Q: The target is single-stranded DNA-binding protein: MITLKGTVSHLKVLKLSNSPLVYFQLDNQHCLIAKHSLNFLADVENGMQVIVGGQFNSRNQFVAAKYAVLGKTRIMIDMENFQQSHSIS

The starting nanobody, numbered sequentially along its chain, is: EVQLVESGGGLVQPGGSLTLSCAASGFTFSDYNMAWYRQAPGKKRELVAGITTGGIINYDDSVKGRFTISRDNAKNSVYLQMNSLRAEDTAVYYCARLDPRSYDPSDDVWGQGTLVTVSS

This is the structural model for those sequences.
Amino acid sequence: MITLKGTVSHLKVLKLSNSPLVYFQLDNQHCLIAKHSLNFLADVENGMQVIVGGQFNSRNQFVAAKYAVLGKTRIMIDMENFQQSHSIS
Amino acid sequence: EVQLVESGGGLVQPGGSLTLSCAASGFTFSDYNMAWYRQAPGKKRELVAGITTGGIINYDDSVKGRFTISRDNAKNSVYLQMNSLRAEDTAVYYCARLDPRSYDPSDDVWGQGTLVTVSS
Repeated sequence: MITLKGTVSHLKVLKLSNSPLVYFQLDNQHCLIAKHSLNFLADVENGMQVIVGGQFNSRNQFVAAKYAVLGKTRIMIDMENFQQSHSIS
Repeated sequence: EVQLVESGGGLVQPGGSLTLSCAASGFTFSDYNMAWYRQAPGKKRELVAGITTGGIINYDDSVKGRFTISRDNAKNSVYLQMNSLRAEDTAVYYCARLDPRSYDPSDDVWGQGTLVTVSS
């Protein structure tokens, strides 16, 4: 398993399905993700830093099998917003 | 027009070395992943080594420690240094341009190949 870290850009769905094929760049590295890709789309947007684990396929493309968001995730941001909205009322 | 021209193949004894070269033209070389594939008689074409736009290198396990891929974006060229050659390395070697944004194999561009024969 190879690990890559960087800032996400050019996030795009290449093929729609129950497990969509998603393209993104991690700094200058082209990446694909299909496994857990619905979760990836929910957690990740352009500008976030992530670490991915994966392998190269037979077309020499990096395919991520797992990911972790470095810093705040979307759900952490949503939970902070929820906490702020309930803090004084 | 997109072109990939391989050179450097030939006949070599086991344990010998060869350097393959691939000259590319007709596209922005630095935007594409480049790779070497090989096809032995009666077998399907297999990845030997790949190098991404960002310089990340991937080798097939059978060639690790013996082969070295490199690219020179200023010369629009990719190279394969093959050392400690074995009879099972005998194949036609192909240079390939791989679009990192595409999952469609029809977008790949192939050279015509260069034959490497490892025999006593």

A: All structures here, and all judgments of whether a mutation helps binding, are computed rather than measured.

Q: The first variant puts leucine in place of Pro100 and glutamate in place of Asp104, in the binder's CDR3 loop. The starting design has no reliable pose, so their original contacts are unknown. Would this variant outcompete it?

A: No, it is predicted to lose. Its pose is also uncertain, so contacts cannot explain why. The start remains the working design.

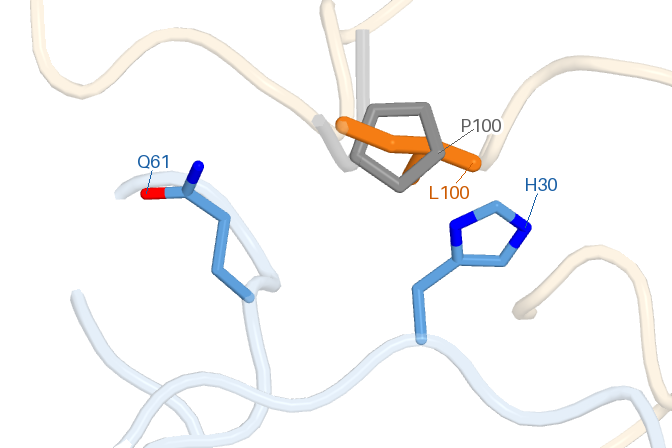
Leucine in place of Pro100, with the old side chain gray, the new one orange, and target His30 and Gln61 blue. Each close-up shows one of several predicted models, with close polar atoms joined by dashes; the text goes by what most predictions agree on, which may be fewer bonds.

Q: Is binding worse or better with glutamine in place of Leu98, also in CDR3?

A: Neither; predicted binding is about unchanged, so leucine stays. Gln98 rests against target Arg59 and hydrogen-bonds to its backbone, without evident benefit.

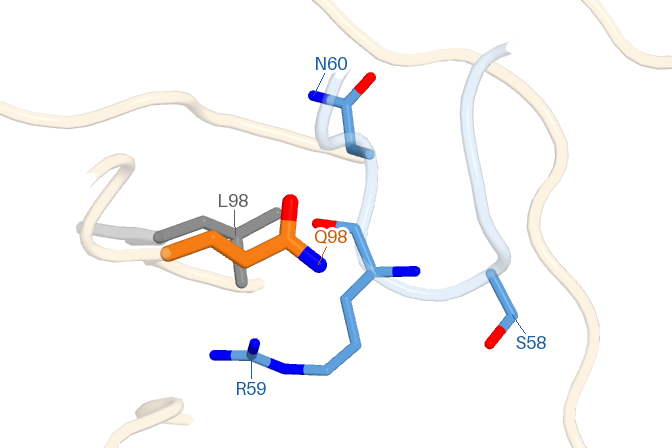
Glutamine in place of Leu98, with target Ser58, Arg59 and Asn60.

Q: Where does a variant with only isoleucine in place of Pro100 land?

A: Below the working design in the predictions, with no dependable pose. Proline restricts the backbone, so replacing it may loosen the loop.

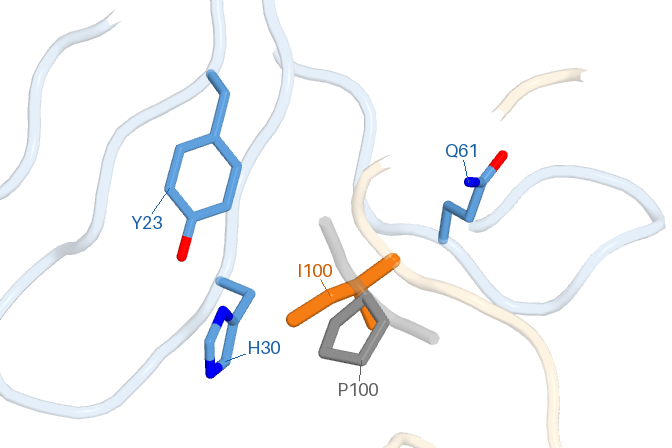
Isoleucine in place of Pro100, with target Tyr23, His30 and Gln61.

Q: Take alanine in place of Pro100 and proline in place of Tyr103, both in CDR3. Better, worse or a tie?

A: Worse, as computed, and neither is kept. No trustworthy contacts emerge, and either mutation could be responsible.

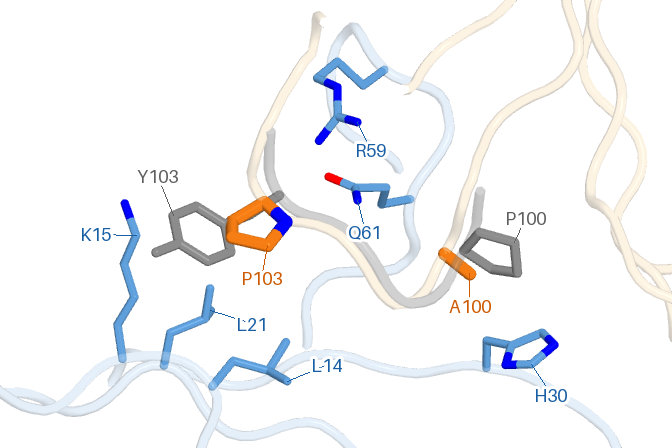
Alanine in place of Pro100 and proline in place of Tyr103, with target Leu14, Lys15, Leu21 and His30.

Q: In CDR2, whose contacts are likewise unknown, would serine in place of Gly54 and leucine in place of Ile56 outcompete the working design?

A: Yes, the predictions suggest so, and both carry forward. Ser54 touches target Asn28 and hydrogen-bonds to Gln29, while Leu56 lies against target Leu4, Gln29 and Phe56. A small hydroxyl beside amides and a hydrophobic side chain beside a ring may anchor the loop, though their contributions cannot be separated.

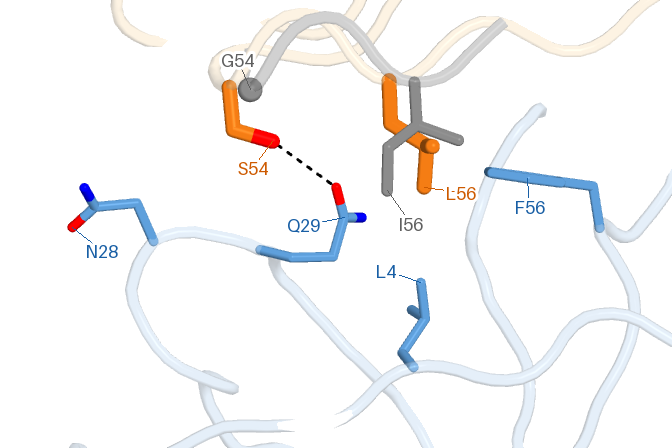
Serine in place of Gly54 and leucine in place of Ile56, with target Leu4, Asn28, Gln29 and Phe56.

Q: Asn33 in CDR1 hydrogen-bonds to the backbone of target Asn60, and Asn58 in CDR2 touches target Phe56. Is binding worse or better with leucine in place of Asn33 and histidine in place of Asn58?

A: Better, by prediction, and both join the working design. Leu33 trades that hydrogen bond for packing against target Gln61, while the backbone of binder Met34 gains a bond to Asn60. His58 still meets Phe56, where its ring may fit more snugly. Either mutation could supply the gain.

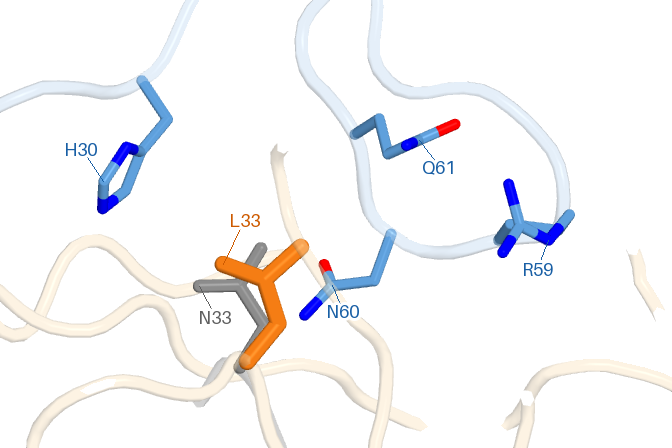
Leucine in place of Asn33, with target His30, Arg59, Asn60 and Gln61.

Q: Binder Leu98 now leans on target Arg59. Where does asparagine in place of Leu98 land?

A: Far above the working design in predicted binding, so it takes over. Asn98 contacts target Arg59 and Asn60, hydrogen-bonding to Asn60 and the Arg59 backbone. Elsewhere, binder Leu33 reaches Asn60, Ser102 gains a hydrogen bond to Arg59, and Tyr103 meets target Leu14. The short amide probably suits this polar loop and settles CDR3. The longer glutamine shows no Asn60 bond and only ties, although in a different background.

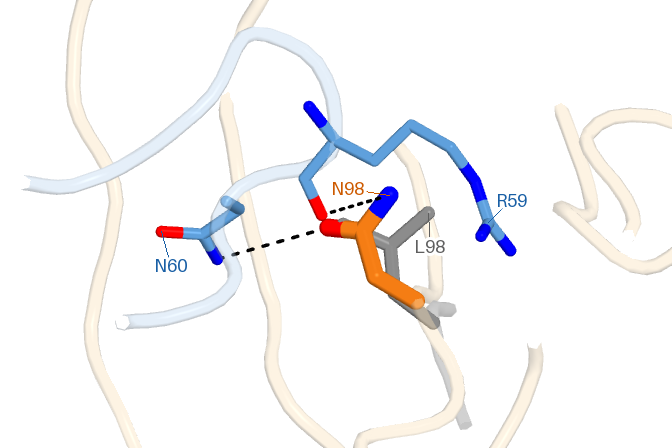
Asparagine in place of Leu98, with target Arg59 and Asn60.

Q: Gly50 in CDR2 just grazes target Asn60, while Asn98 makes those bonds. Is proline in place of Gly50, with histidine in place of Asn98, better, worse or a tie?

A: Far worse in the predictions, with no reliable pose, so both are dropped. Proline may distort the backbone, or histidine may be too bulky to reproduce the amide's bonds.

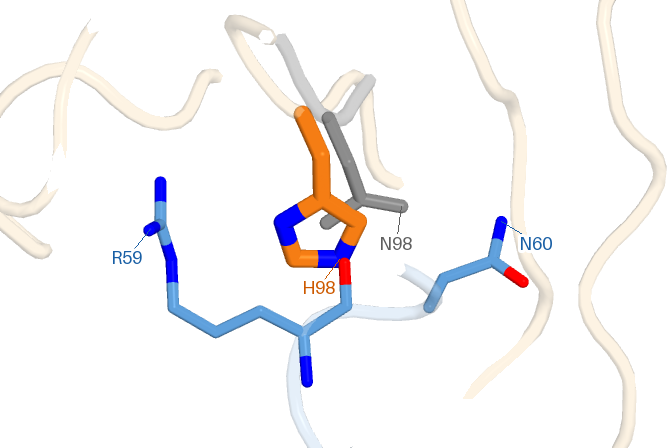
Histidine in place of Asn98, overlaid on the earlier design's pose, with target Arg59 and Asn60.

Q: Binder Leu33 touches target Asn60 and Gln61, and Asn98 holds Arg59 and Asn60. Would threonine in place of Leu33 and leucine in place of Asn98 outcompete the working design?

A: No, the pair is expected to lose heavily, and its placement is unclear. Restoring leucine removes the amide, which probably accounts for much of the loss; threonine's share is unknown.

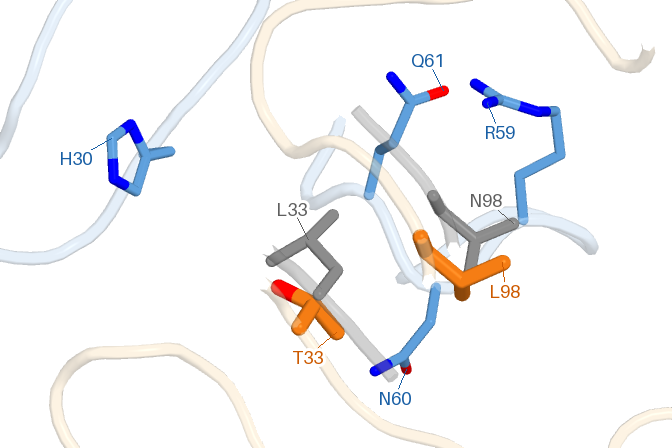
Threonine in place of Leu33 and leucine in place of Asn98, with target Arg59, Asn60 and Gln61.

Q: In CDR3, Pro100 sits against target His30 and Asp107 brushes target Arg59. Is binding worse or better with aspartate in place of Pro100 and serine in place of Asp107?

A: Much worse, as modelled, with no settled pose. Losing proline's rigidity would fit the other variants at that position, but removing a negative charge near Arg59 may also matter.

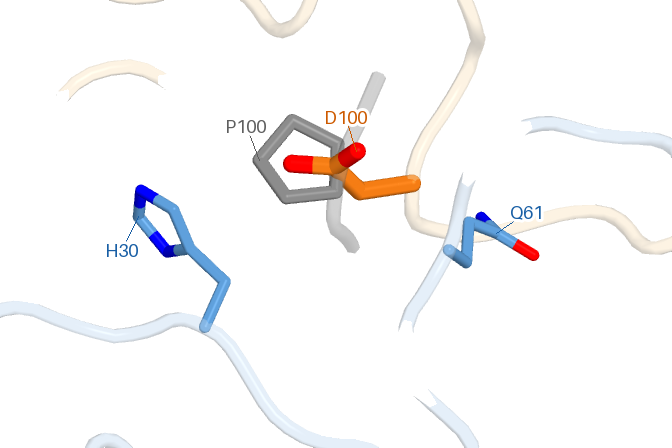
Aspartate in place of Pro100, overlaid on the earlier design's pose, with target His30 and Gln61.

Q: Binder His58 touches target Phe56, and the backbone of Asp99 in CDR3 hydrogen-bonds to target Gln61. Where does phenylalanine in place of His58, with serine in place of Asp99, land?

A: Far below the working design, by prediction. Its contacts are too uncertain to explain the drop or single out either mutation.

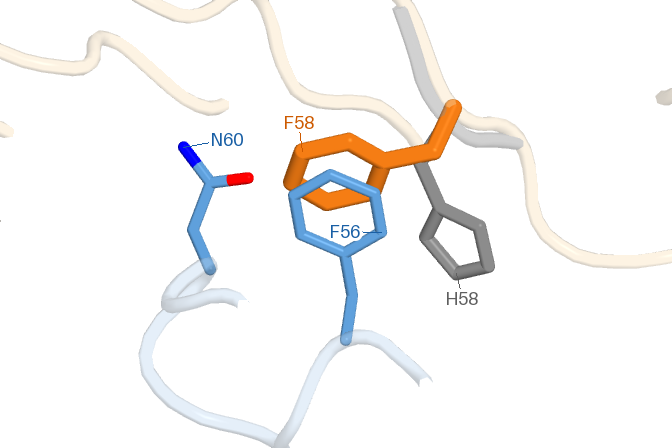
Phenylalanine in place of His58, overlaid on the earlier design's pose, with target Phe56 and Asn60.

Q: Ala35 in CDR1 nestles against target Asn60. Is tyrosine in place of Ala35 better, worse or a tie?

A: Far worse, as computed, and no clear pose remains. The large ring probably cannot fit where the methyl group sits.

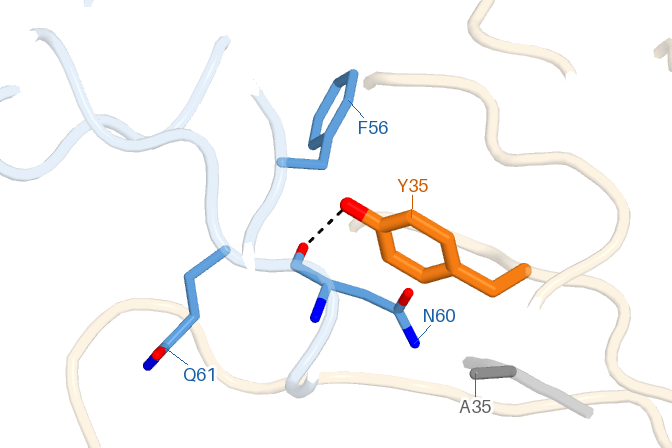
Tyrosine in place of Ala35, with target Phe56, Asn60 and Gln61.

Q: Would glutamine in place of Ala35, at that same Asn60 contact, outcompete the working design?

A: No, it is predicted to lose by a wide margin, without a dependable pose. Glutamine could offer hydrogen bonds, but apparently lacks room.

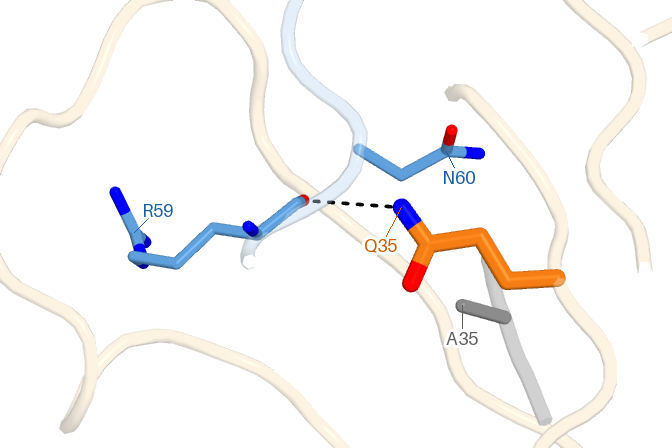
Glutamine in place of Ala35, with target Arg59 and Asn60.

Q: Is binding worse or better with leucine in place of Ala35?

A: Predicted binding is much worse, and the pose is again unresolved. Aromatic, polar and aliphatic replacements all lose, which suggests that size is the problem. Alanine stays.

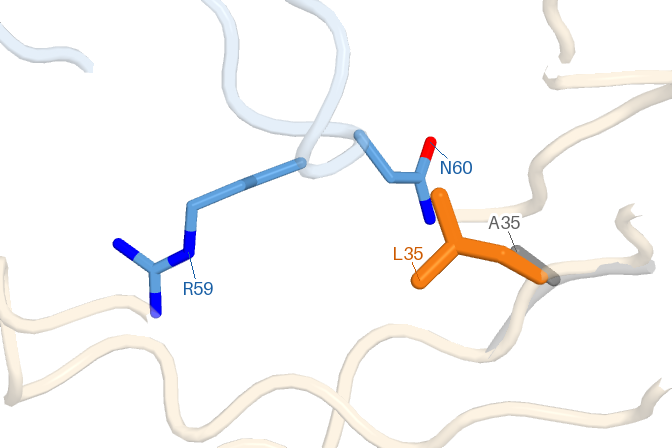
Leucine in place of Ala35, overlaid on the earlier design's pose, with target Arg59 and Asn60.

Q: Ser102 in CDR3 hydrogen-bonds to target Arg59 and Gln61 through its backbone, and to Arg59 through its hydroxyl. Where does tyrosine in place of Ser102 land?

A: Far below the working design in the predictions. Tyr102 reaches target Leu14, Leu21 and Leu32, but those hydrogen bonds vanish, and binder Tyr103 loses touch with target Lys15. The hydrophobic contact seemingly cannot repay the lost polar network.

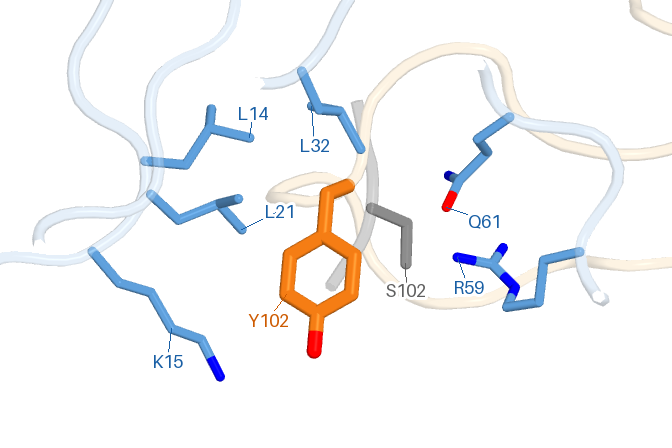
Tyrosine in place of Ser102, with target Leu14, Lys15, Leu21, Leu32, Arg59 and Gln61.

Q: Binder Ser54 touches target Asn28 and bonds to Gln29, while the Asp104 backbone bonds to target Arg59. Is isoleucine in place of Ser54, with leucine in place of Asp104, better, worse or a tie?

A: Far worse, as modelled, with no reliable placement. Isoleucine lacks serine's hydroxyl, and leucine removes a negative charge near Arg59; either could hurt.

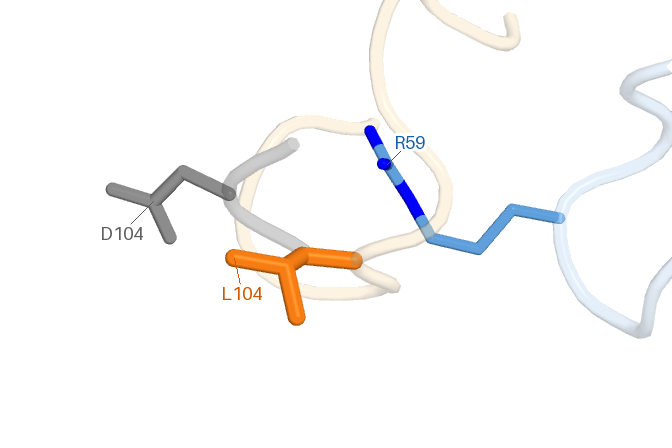
Leucine in place of Asp104, overlaid on the earlier design's pose, with target Arg59.

Q: Which design comes out best overall?

A: The one carrying Leu33, Ser54, Leu56, His58 and Asn98. It is predicted to bind far better than the start, with a confidently modelled interface: EVQLVESGGGLVQPGGSLTLSCAASGFTFSDYLMAWYRQAPGKKRELVAGITTSGLIHYDDSVKGRFTISRDNAKNSVYLQMNSLRAEDTAVYYCARNDPRSYDPSDDVWGQGTLVTVSS

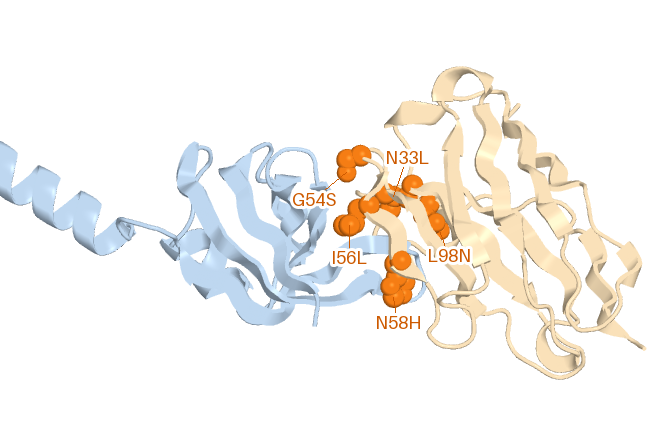
The final complex, with the target pale blue, the binder pale orange, and side chains differing from the start as orange spheres.

Q: What does this target want from a binder?

A: The predictions favor a polar grip on target Ser58 through Gln61. The binder supplies a short amide at 98, a small hydroxyl at 102, and backbone hydrogen bonds from Met34, Asp99, Ser102 and Asp104. Its Asp108 forms a salt bridge with Arg59, and framework Tyr37 bonds to the Ser58 backbone.

Around that core, they favor binder Pro100 against target His30, Arg101 against target Tyr23, and Tyr103 across target Leu14, Lys15 and Leu21. They also favor serine at 54 beside target Gln29, leucine at 33 over Asn60 and Gln61, and leucine at 56 and histidine at 58 against Phe56, though these gains come only from paired mutations.

They disfavor enlarging Ala35, replacing Pro100, and trading the hydrogen bonds at 98 or 102 for hydrophobic bulk.